Interviewer: An exposed isoleucine sits near the start of a helix in our target, a carrier domain-containing protein from Pseudomonas.

The target sequence is: MEDTVLKLIEEAMEAGEGTLSKEQSLDWDSIAVLTFMSLANERLDKNLSANRLNACKSVDDVIGLVTES

The starting 78-residue minibinder is: SALEELKELIRKYISRIKDDRKKRRLKRILDRAEDNEDEDQVIQILAVIADYIIAEGGEDPELARKLQELLDEVEKEQ

Structure prediction before any mutation:
Amino acid sequence: MEDTVLKLIEEAMEAGEGTLSKEQSLDWDSIAVLTFMSLANERLDKNLSANRLNACKSVDDVIGLVTES
Amino acid sequence: SALEELKELIRKYISRIKDDRKKRRLKRILDRAEDNEDEDQVIQILAVIADYIIAEGGEDPELARKLQELLDEVEKEQ
């Protein structure tokens, strides 16, 4: 699950595979957040809050949010 | 419906974007939303896109007002 979420974040940011780590600070724009919401729904069947995603500060924060929902 | 009007106004905005990368990224999100059967998720995605447009598109206050009106109407229907 954690590696799957990491890869989706990389895809949403267009950052390239393998460029992010779990502990890394996450500084993503609104379009990347929207893209991630769409991907998480399509591939993981998760409905995520944009407000909560925007509050995430690291990749680990996003993983926790996906696992919680 | 207000939802269909919101989609159409957002698609019109996207079609006028000059930045090819931004245009492509937003168009992909909207295309996925049109295929999505979860109406609550679609509404959330469209609302965030509309808020983004309102914050960025300060040259066209009539567009911003129309978007806000449609958002308010869609959110009431939830």
């Amino acid at each position: 699950m954690e590696d799957t979420v990491l890869k989706l974040i990389e895809e949403a940011m267009e950052a390239g595979e393998g460029t992010l780590s779990k502990e890394q600070s996450l500084d993503w724009d609104s379009i990347a957040v929207l893209t991630f919401m769409s991907l998480a729904n399509e591939r993981l069947d998760k409905n995520l809050s944009a407000n909560r995603l925007n509050a995430c500060k690291s990749v680990d924060d996003v993983i926790g949010l996906v696992t919680e929902s | 419906s207000a939802l269909e009007e919101l989609k159409e106004l957002i698609r019109k905005y996207i079609s006028r974007i000059k930045d090819d990368r931004k245009k492509r990224r937003l168009k992909r999100i909207l295309d996925r939303a049109e295929d999505n059967e979860d109406e609550d998720q679609v509404i959330q995605i469209l609302a965030v896109i509309a808020d983004y447009i309102i914050a960025e598109g300060g040259e066209d206050p009539e567009l911003a007002r129309k978007l806000q009106e449609l958002l308010d109407e869609v959110e009431k229907e939830q």

How does the binder meet that isoleucine?

Designer: Binder K22, R25 and L26, on helix 2, gather around it, target I31, while helix 3 lies against target L34, M37 and N41. All structures and binding effects here are computed, and only experiments could confirm them. Each mutant is built on the best design so far, the incumbent.

Interviewer: Is the R21E, R25E, D38V mutant predicted to strengthen or weaken binding?

Designer: Predicted to weaken it greatly, so the starting design stays. Binder R21 and R25 originally form salt bridges with target E14 and D29, and binder loop residue D38 hydrogen-bonds to target N47. The mutant cannot be placed reliably. Repulsion between acids is plausible, though D38V may contribute.

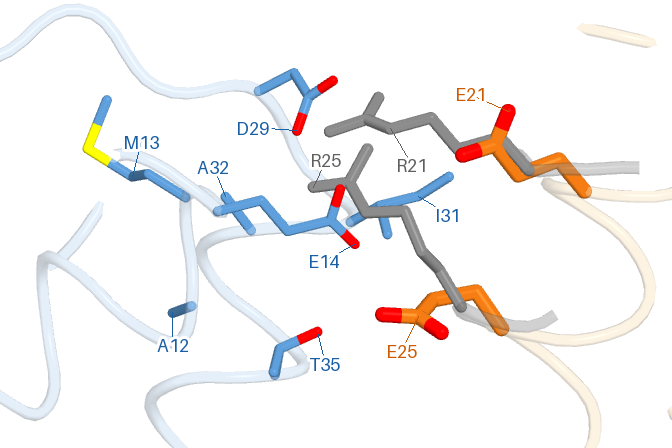
R25E and R21E near target E14, D29 and I31, with old side chains gray, new ones orange and target residues blue. Dashes in these pictures mark polar contacts in a single prediction; the description keeps to bonds found in a majority of the models.

Interviewer: Compare Q41Y with the incumbent: which is expected to bind more tightly?

Designer: Neither; they look equivalent, and the incumbent stays. On helix 3, tyrosine keeps glutamine's contact with target N41, reaches N47 and hydrogen-bonds to the M37 backbone. Binder I45 also meets target M37, but R25 loses its bridge to target D29, perhaps offsetting the gains.

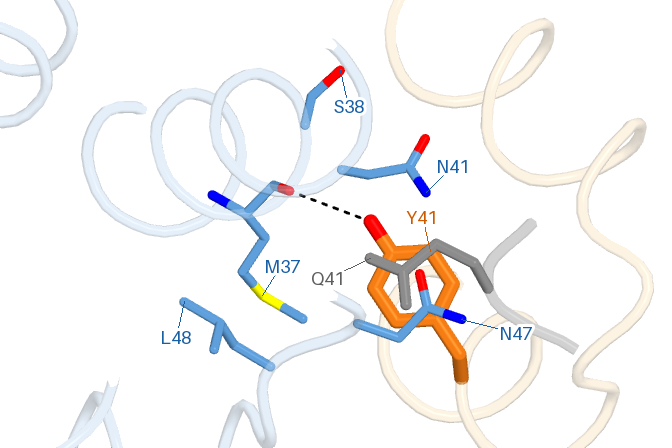
Q41Y beside target M37, N41 and N47.

Interviewer: True or false: A33I changes predicted binding very little.

Designer: False; predicted binding improves greatly, making this the incumbent. The alanine on helix 2 has no lasting target contact, and isoleucine only grazes target S38. That hardly explains the gain. The larger, branched side chain may fill space between the binder's helices and steady its binding face.

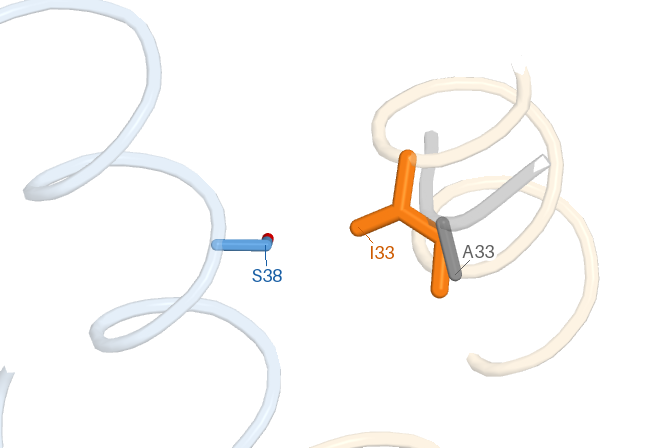
A33I beside target S38.

Interviewer: Would the R25Y, Q41E, V48L mutant bind more weakly than the incumbent, or more strongly?

Designer: Much more weakly, by prediction, so it is dropped. The binder docks differently. Position 25 leaves target E14, D29 and I31 for T35, S38 and L39. Position 41 moves from target N41, N47 and L48 to S49 and A50, while the new leucine adds target S30 and N54 to L34. Fresh contacts need not make a better interface.

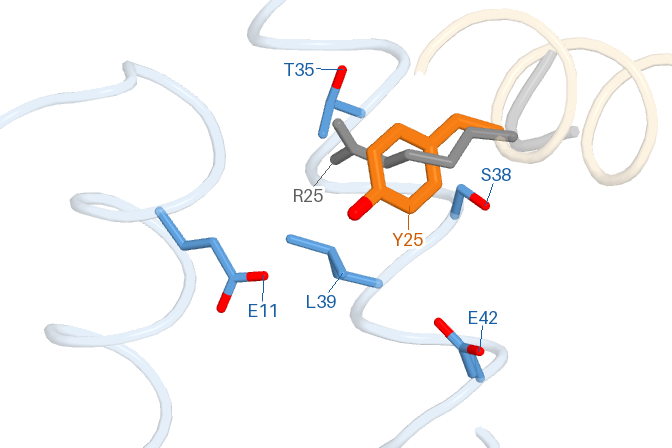
R25Y near target T35, S38 and L39, with the old binder superimposed on the new pose.

Interviewer: Is I29V with L71V predicted to strengthen or weaken binding?

Designer: Predicted to strengthen it, and both mutations carry forward. Valine at 29 on helix 2 rests against target L34 and T35 just as isoleucine does. Position 71, on helix 4, has no persistent target contact either way. The contacts don't explain the gain, and neither mutation can take the credit alone.

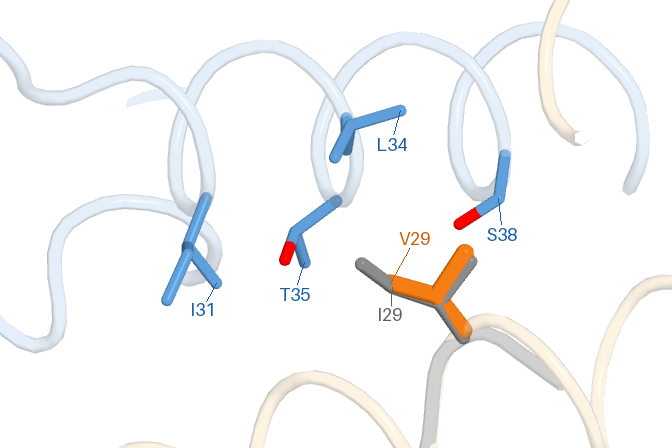
I29V beside target L34 and T35.

Interviewer: Compare the D35G, Q41Y mutant with the incumbent: which binds more tightly?

Designer: Neither; the predictions are about level, so the incumbent stays. Binder loop position 35 makes no steady contact before or after. Tyrosine retains target N41 and N47 but lacks the hydrogen bond that glutamine now makes to the target L48 backbone. Binder D38 also loses its bond to target N41, and I45 its contact with target S38, apparently at little cost.

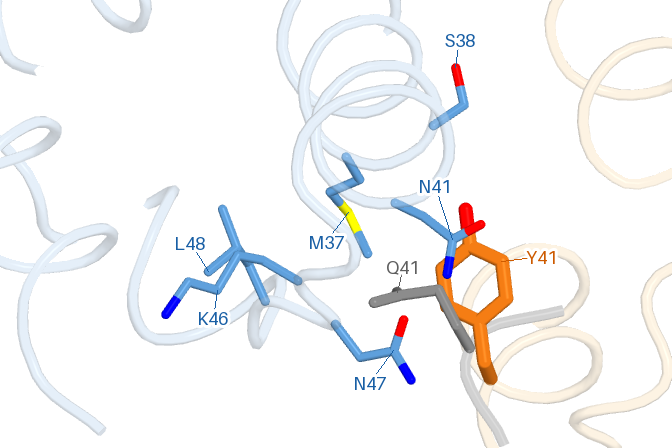
Q41Y among target N41, N47 and L48.

Interviewer: True or false: R25W with I45W changes binding very little.

Designer: False; predicted binding deteriorates sharply, and neither is kept. In the incumbent, R25 lies along target E14 and I31 and pairs with D29, while I45 on helix 3 meets target M37 and S38. No dependable arrangement emerges for the mutant. Bulky rings may not fit, and the lost charge may matter too.

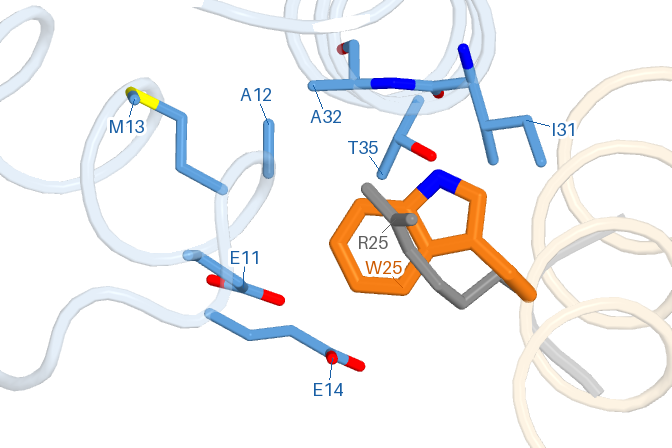
R25W near target E14, I31 and T35, with the mutant superimposed on the earlier design's pose.

Interviewer: Would I45V, Y52V and V74A together make binding weaker or stronger?

Designer: Weaker, the prediction says, so the incumbent holds. On helix 3, I45 sits against target M37 and S38, and Y52 against target S30 and I31. V45 merely brushes target L34 and M37, and V52 target S30 and L34. Position 74 on helix 4 stays outside the interface. The shorter side chains probably leave a looser fit.

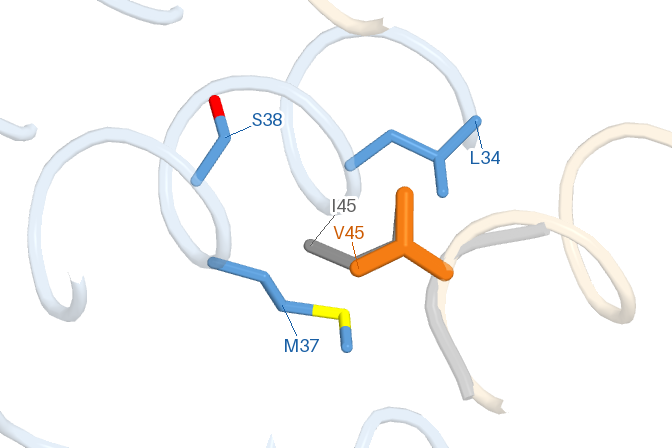
I45V beside target L34, M37 and S38.

Interviewer: Is the R32I, Q41Y, Q44E mutant predicted to strengthen or weaken binding?

Designer: Predicted to strengthen it, and it becomes the incumbent. On helix 2, isoleucine gives up arginine's hydrogen bond to target S38 and salt bridge to E42, yet still covers S38, L39 and E42. It also removes a positive charge near target R43, although binder R28 now approaches R43 while pairing with target E11.

Y41 keeps the bond to the target L48 backbone and adds one to M37's. E44, on helix 3, still touches target M37 but loses glutamine's bonds to the L48 and A50 backbones. Q41Y is neutral in earlier mutants, so the gain may depend on its companions or on the combination.

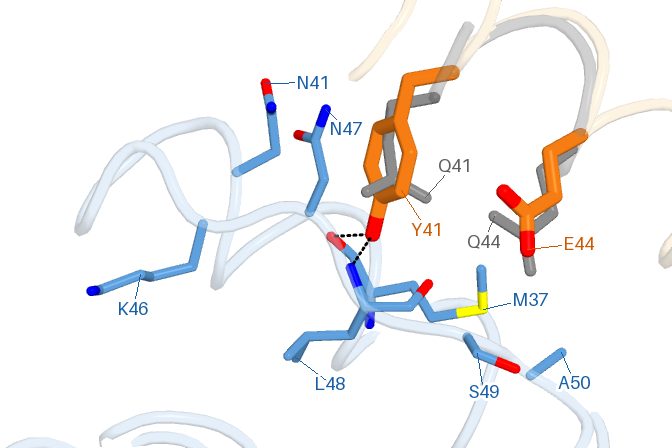
Q41Y and Q44E near target M37, N41, L48 and A50.

Interviewer: Compare R25L plus I33V with the incumbent: which binds more tightly?

Designer: The incumbent, by a wide predicted margin. Leucine preserves the contacts with target E14 and I31 but cannot pair with D29, and binder R21 switches from target E14 to D29. Valine at 33 loses the light touch on target S38. Either mutation could be responsible.

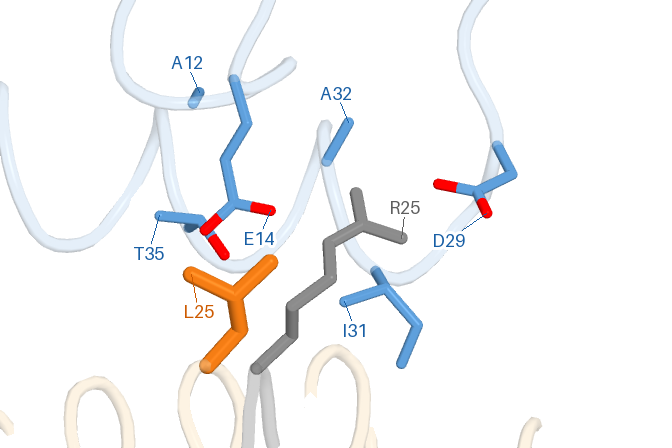
R25L beside target E14, D29 and I31.

Interviewer: True or false: D38N changes predicted binding very little.

Designer: True, so D38 stays. Its hydrogen bond to target N47 fades to a glancing contact with asparagine, while binder E44 gains a bond to the target A50 backbone. The loop's bond seems either minor or easily compensated.

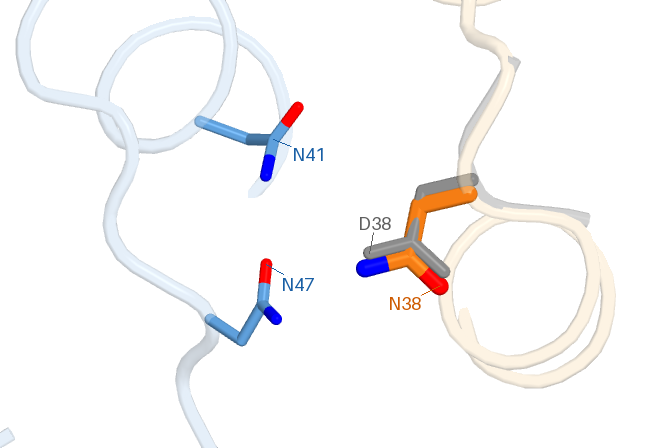
D38N near target N41 and N47.

Interviewer: Would the R25I, I33T, I45R mutant bind more weakly or more strongly?

Designer: Far more weakly, as modelled, and it is discarded. I25 keeps target I31 but loses E14 and D29, and T33 no longer reaches target S38. R45 retains target M37 and adds a bond to the L48 backbone. Meanwhile binder V29 and I32 lose target T35 and L39 respectively, suggesting that helix 2 sits less snugly.

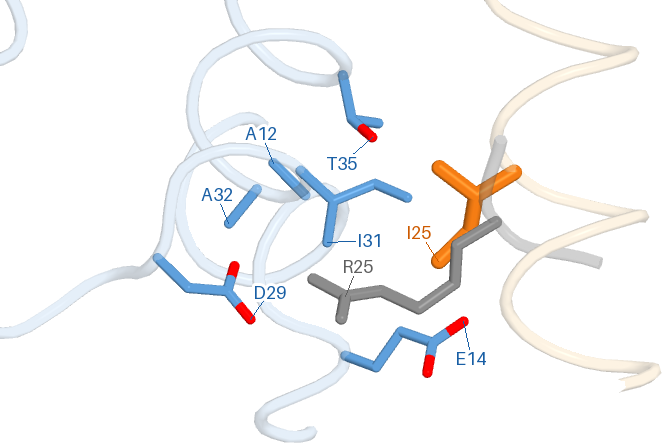
R25I near target E14, D29 and I31.

Interviewer: Is I33M with I45S predicted to strengthen or weaken binding?

Designer: Predicted to weaken it severely, so neither carries forward. Methionine lacks isoleucine's slight contact with target S38, and small, polar serine only skims target M37. Binder E44 loses M37 too, and Y41 its bond to the target L48 backbone. Uncovering that hydrophobic target methionine may be part of the cost.

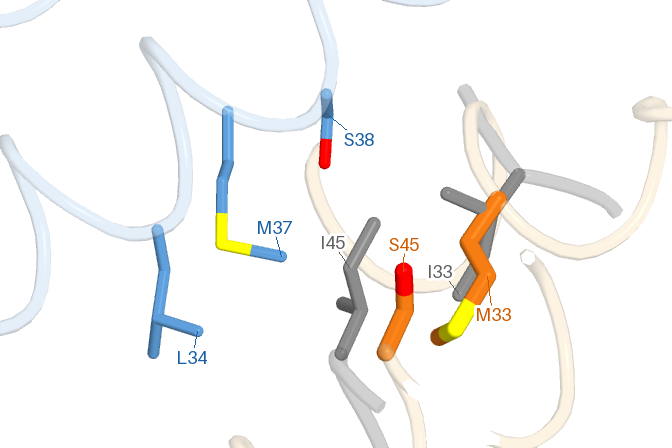
I45S and I33M near target L34, M37 and S38.

Interviewer: Compare the R25F, I32V, I45A mutant with the incumbent: which binds more tightly?

Designer: The incumbent is predicted to bind far more tightly, and stays. The mutant shifts on the target. F25 touches target I31 and T35, abandoning E14 and D29. V32 trades target L39 for N41, while A45 still meets target M37. Binder K22 and L26 leave target I31, and R24 leaves target E14. New hydrogen bonds to target N47, S49 and A50 apparently cannot compensate.

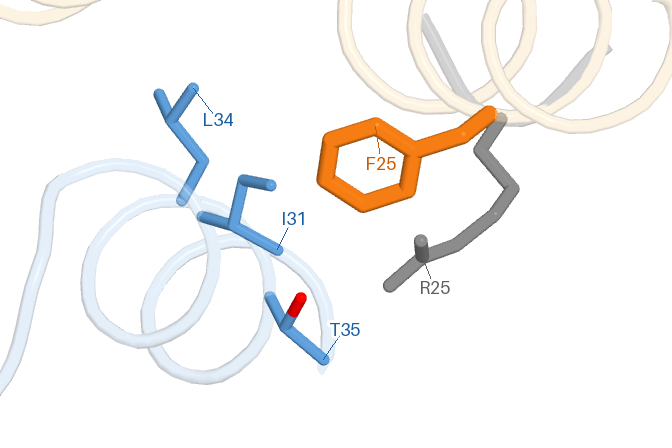
R25F near target I31, L34 and T35, with the old binder superimposed on the new pose.

Interviewer: True or false: R24Y, R25M and L26V together change binding very little.

Designer: False; computed binding falls steeply, and the incumbent stays. Methionine spreads over target A12, E14, I31 and T35 but has no charge to offer D29. Tyrosine reduces R24's salt bridge with target E14 to a faint touch, and valine scarcely reaches target I31, where leucine rests. Both charge pairing and hydrophobic fit probably suffer.

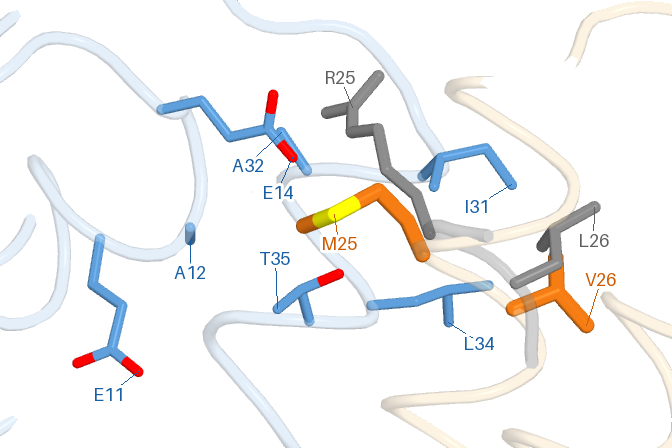
R25M and L26V near target A12, E14, I31 and T35.

Interviewer: Would L26I with I33M make binding weaker or stronger?

Designer: Much weaker, by prediction, so neither is kept. I26 still contacts target I31, and M33 lies against target S38 and N41, touching more than isoleucine does. However, binder R25 turns from target D29 toward A12, E14 and T35, and R24 loses its bridge to target E14. Changes in hydrophobic shape may be disturbing the charge pairs nearby.

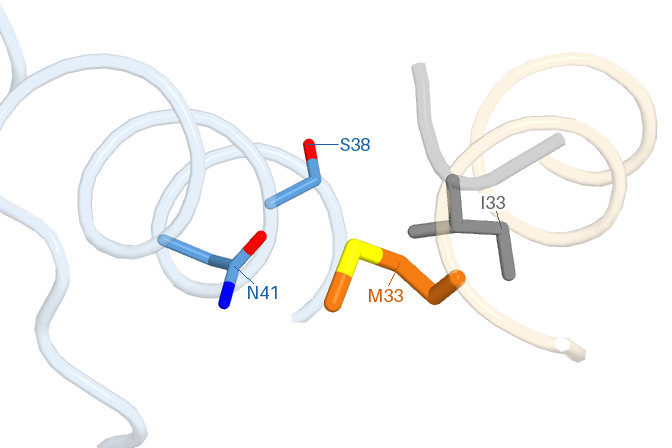
I33M beside target S38 and N41.

Interviewer: Which design is best overall?

Designer: The one carrying I29V, R32I, A33I, Q41Y, Q44E and L71V. It is predicted to bind far better than the start, with a confidently modelled interface.

Its sequence is: SALEELKELIRKYISRIKDDRKKRRLKRVLDIIEDNEDEDYVIEILAVIADYIIAEGGEDPELARKLQELVDEVEKEQ

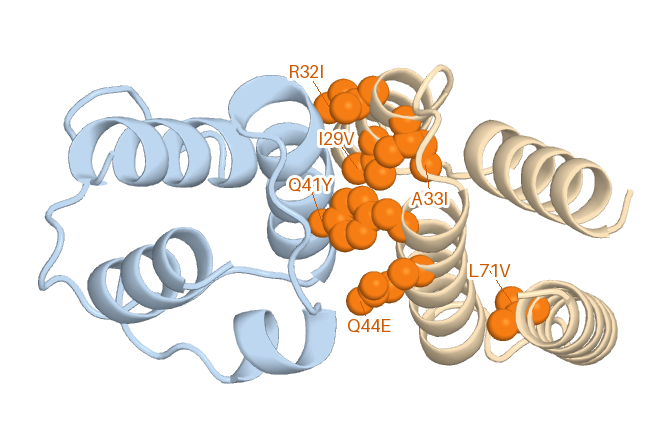
The whole final complex, with the target pale blue, the binder pale orange and side chains that differ from the start as orange spheres.

Interviewer: What does this target want from a binder?

Designer: The predictions favor positive charge beside a close hydrophobic fit. Binder R21, R24 and R25 face target E14 and D29, and R28 faces target E11. Arginine seems to suit position 25 because its stem can lie on target I31 while its tip pairs with D29. Every mutant replacing it fares much worse, though none changes it alone.

Binder K22, L26 and Y52 cover target I31, binder V29, V48 and I49 cover target L34, and binder I45 covers target M37. Isoleucine at 33 is the only gain traced to a single mutation, despite minimal contact. I32, Y41 and E44 are favored as a set, while position 38 accepts aspartate or asparagine.

The predictions argue against acids facing the target's acidic patch, and against combinations that replace I33 or I45 or shrink the hydrophobic face. Extra contacts alone do not mean tighter predicted binding.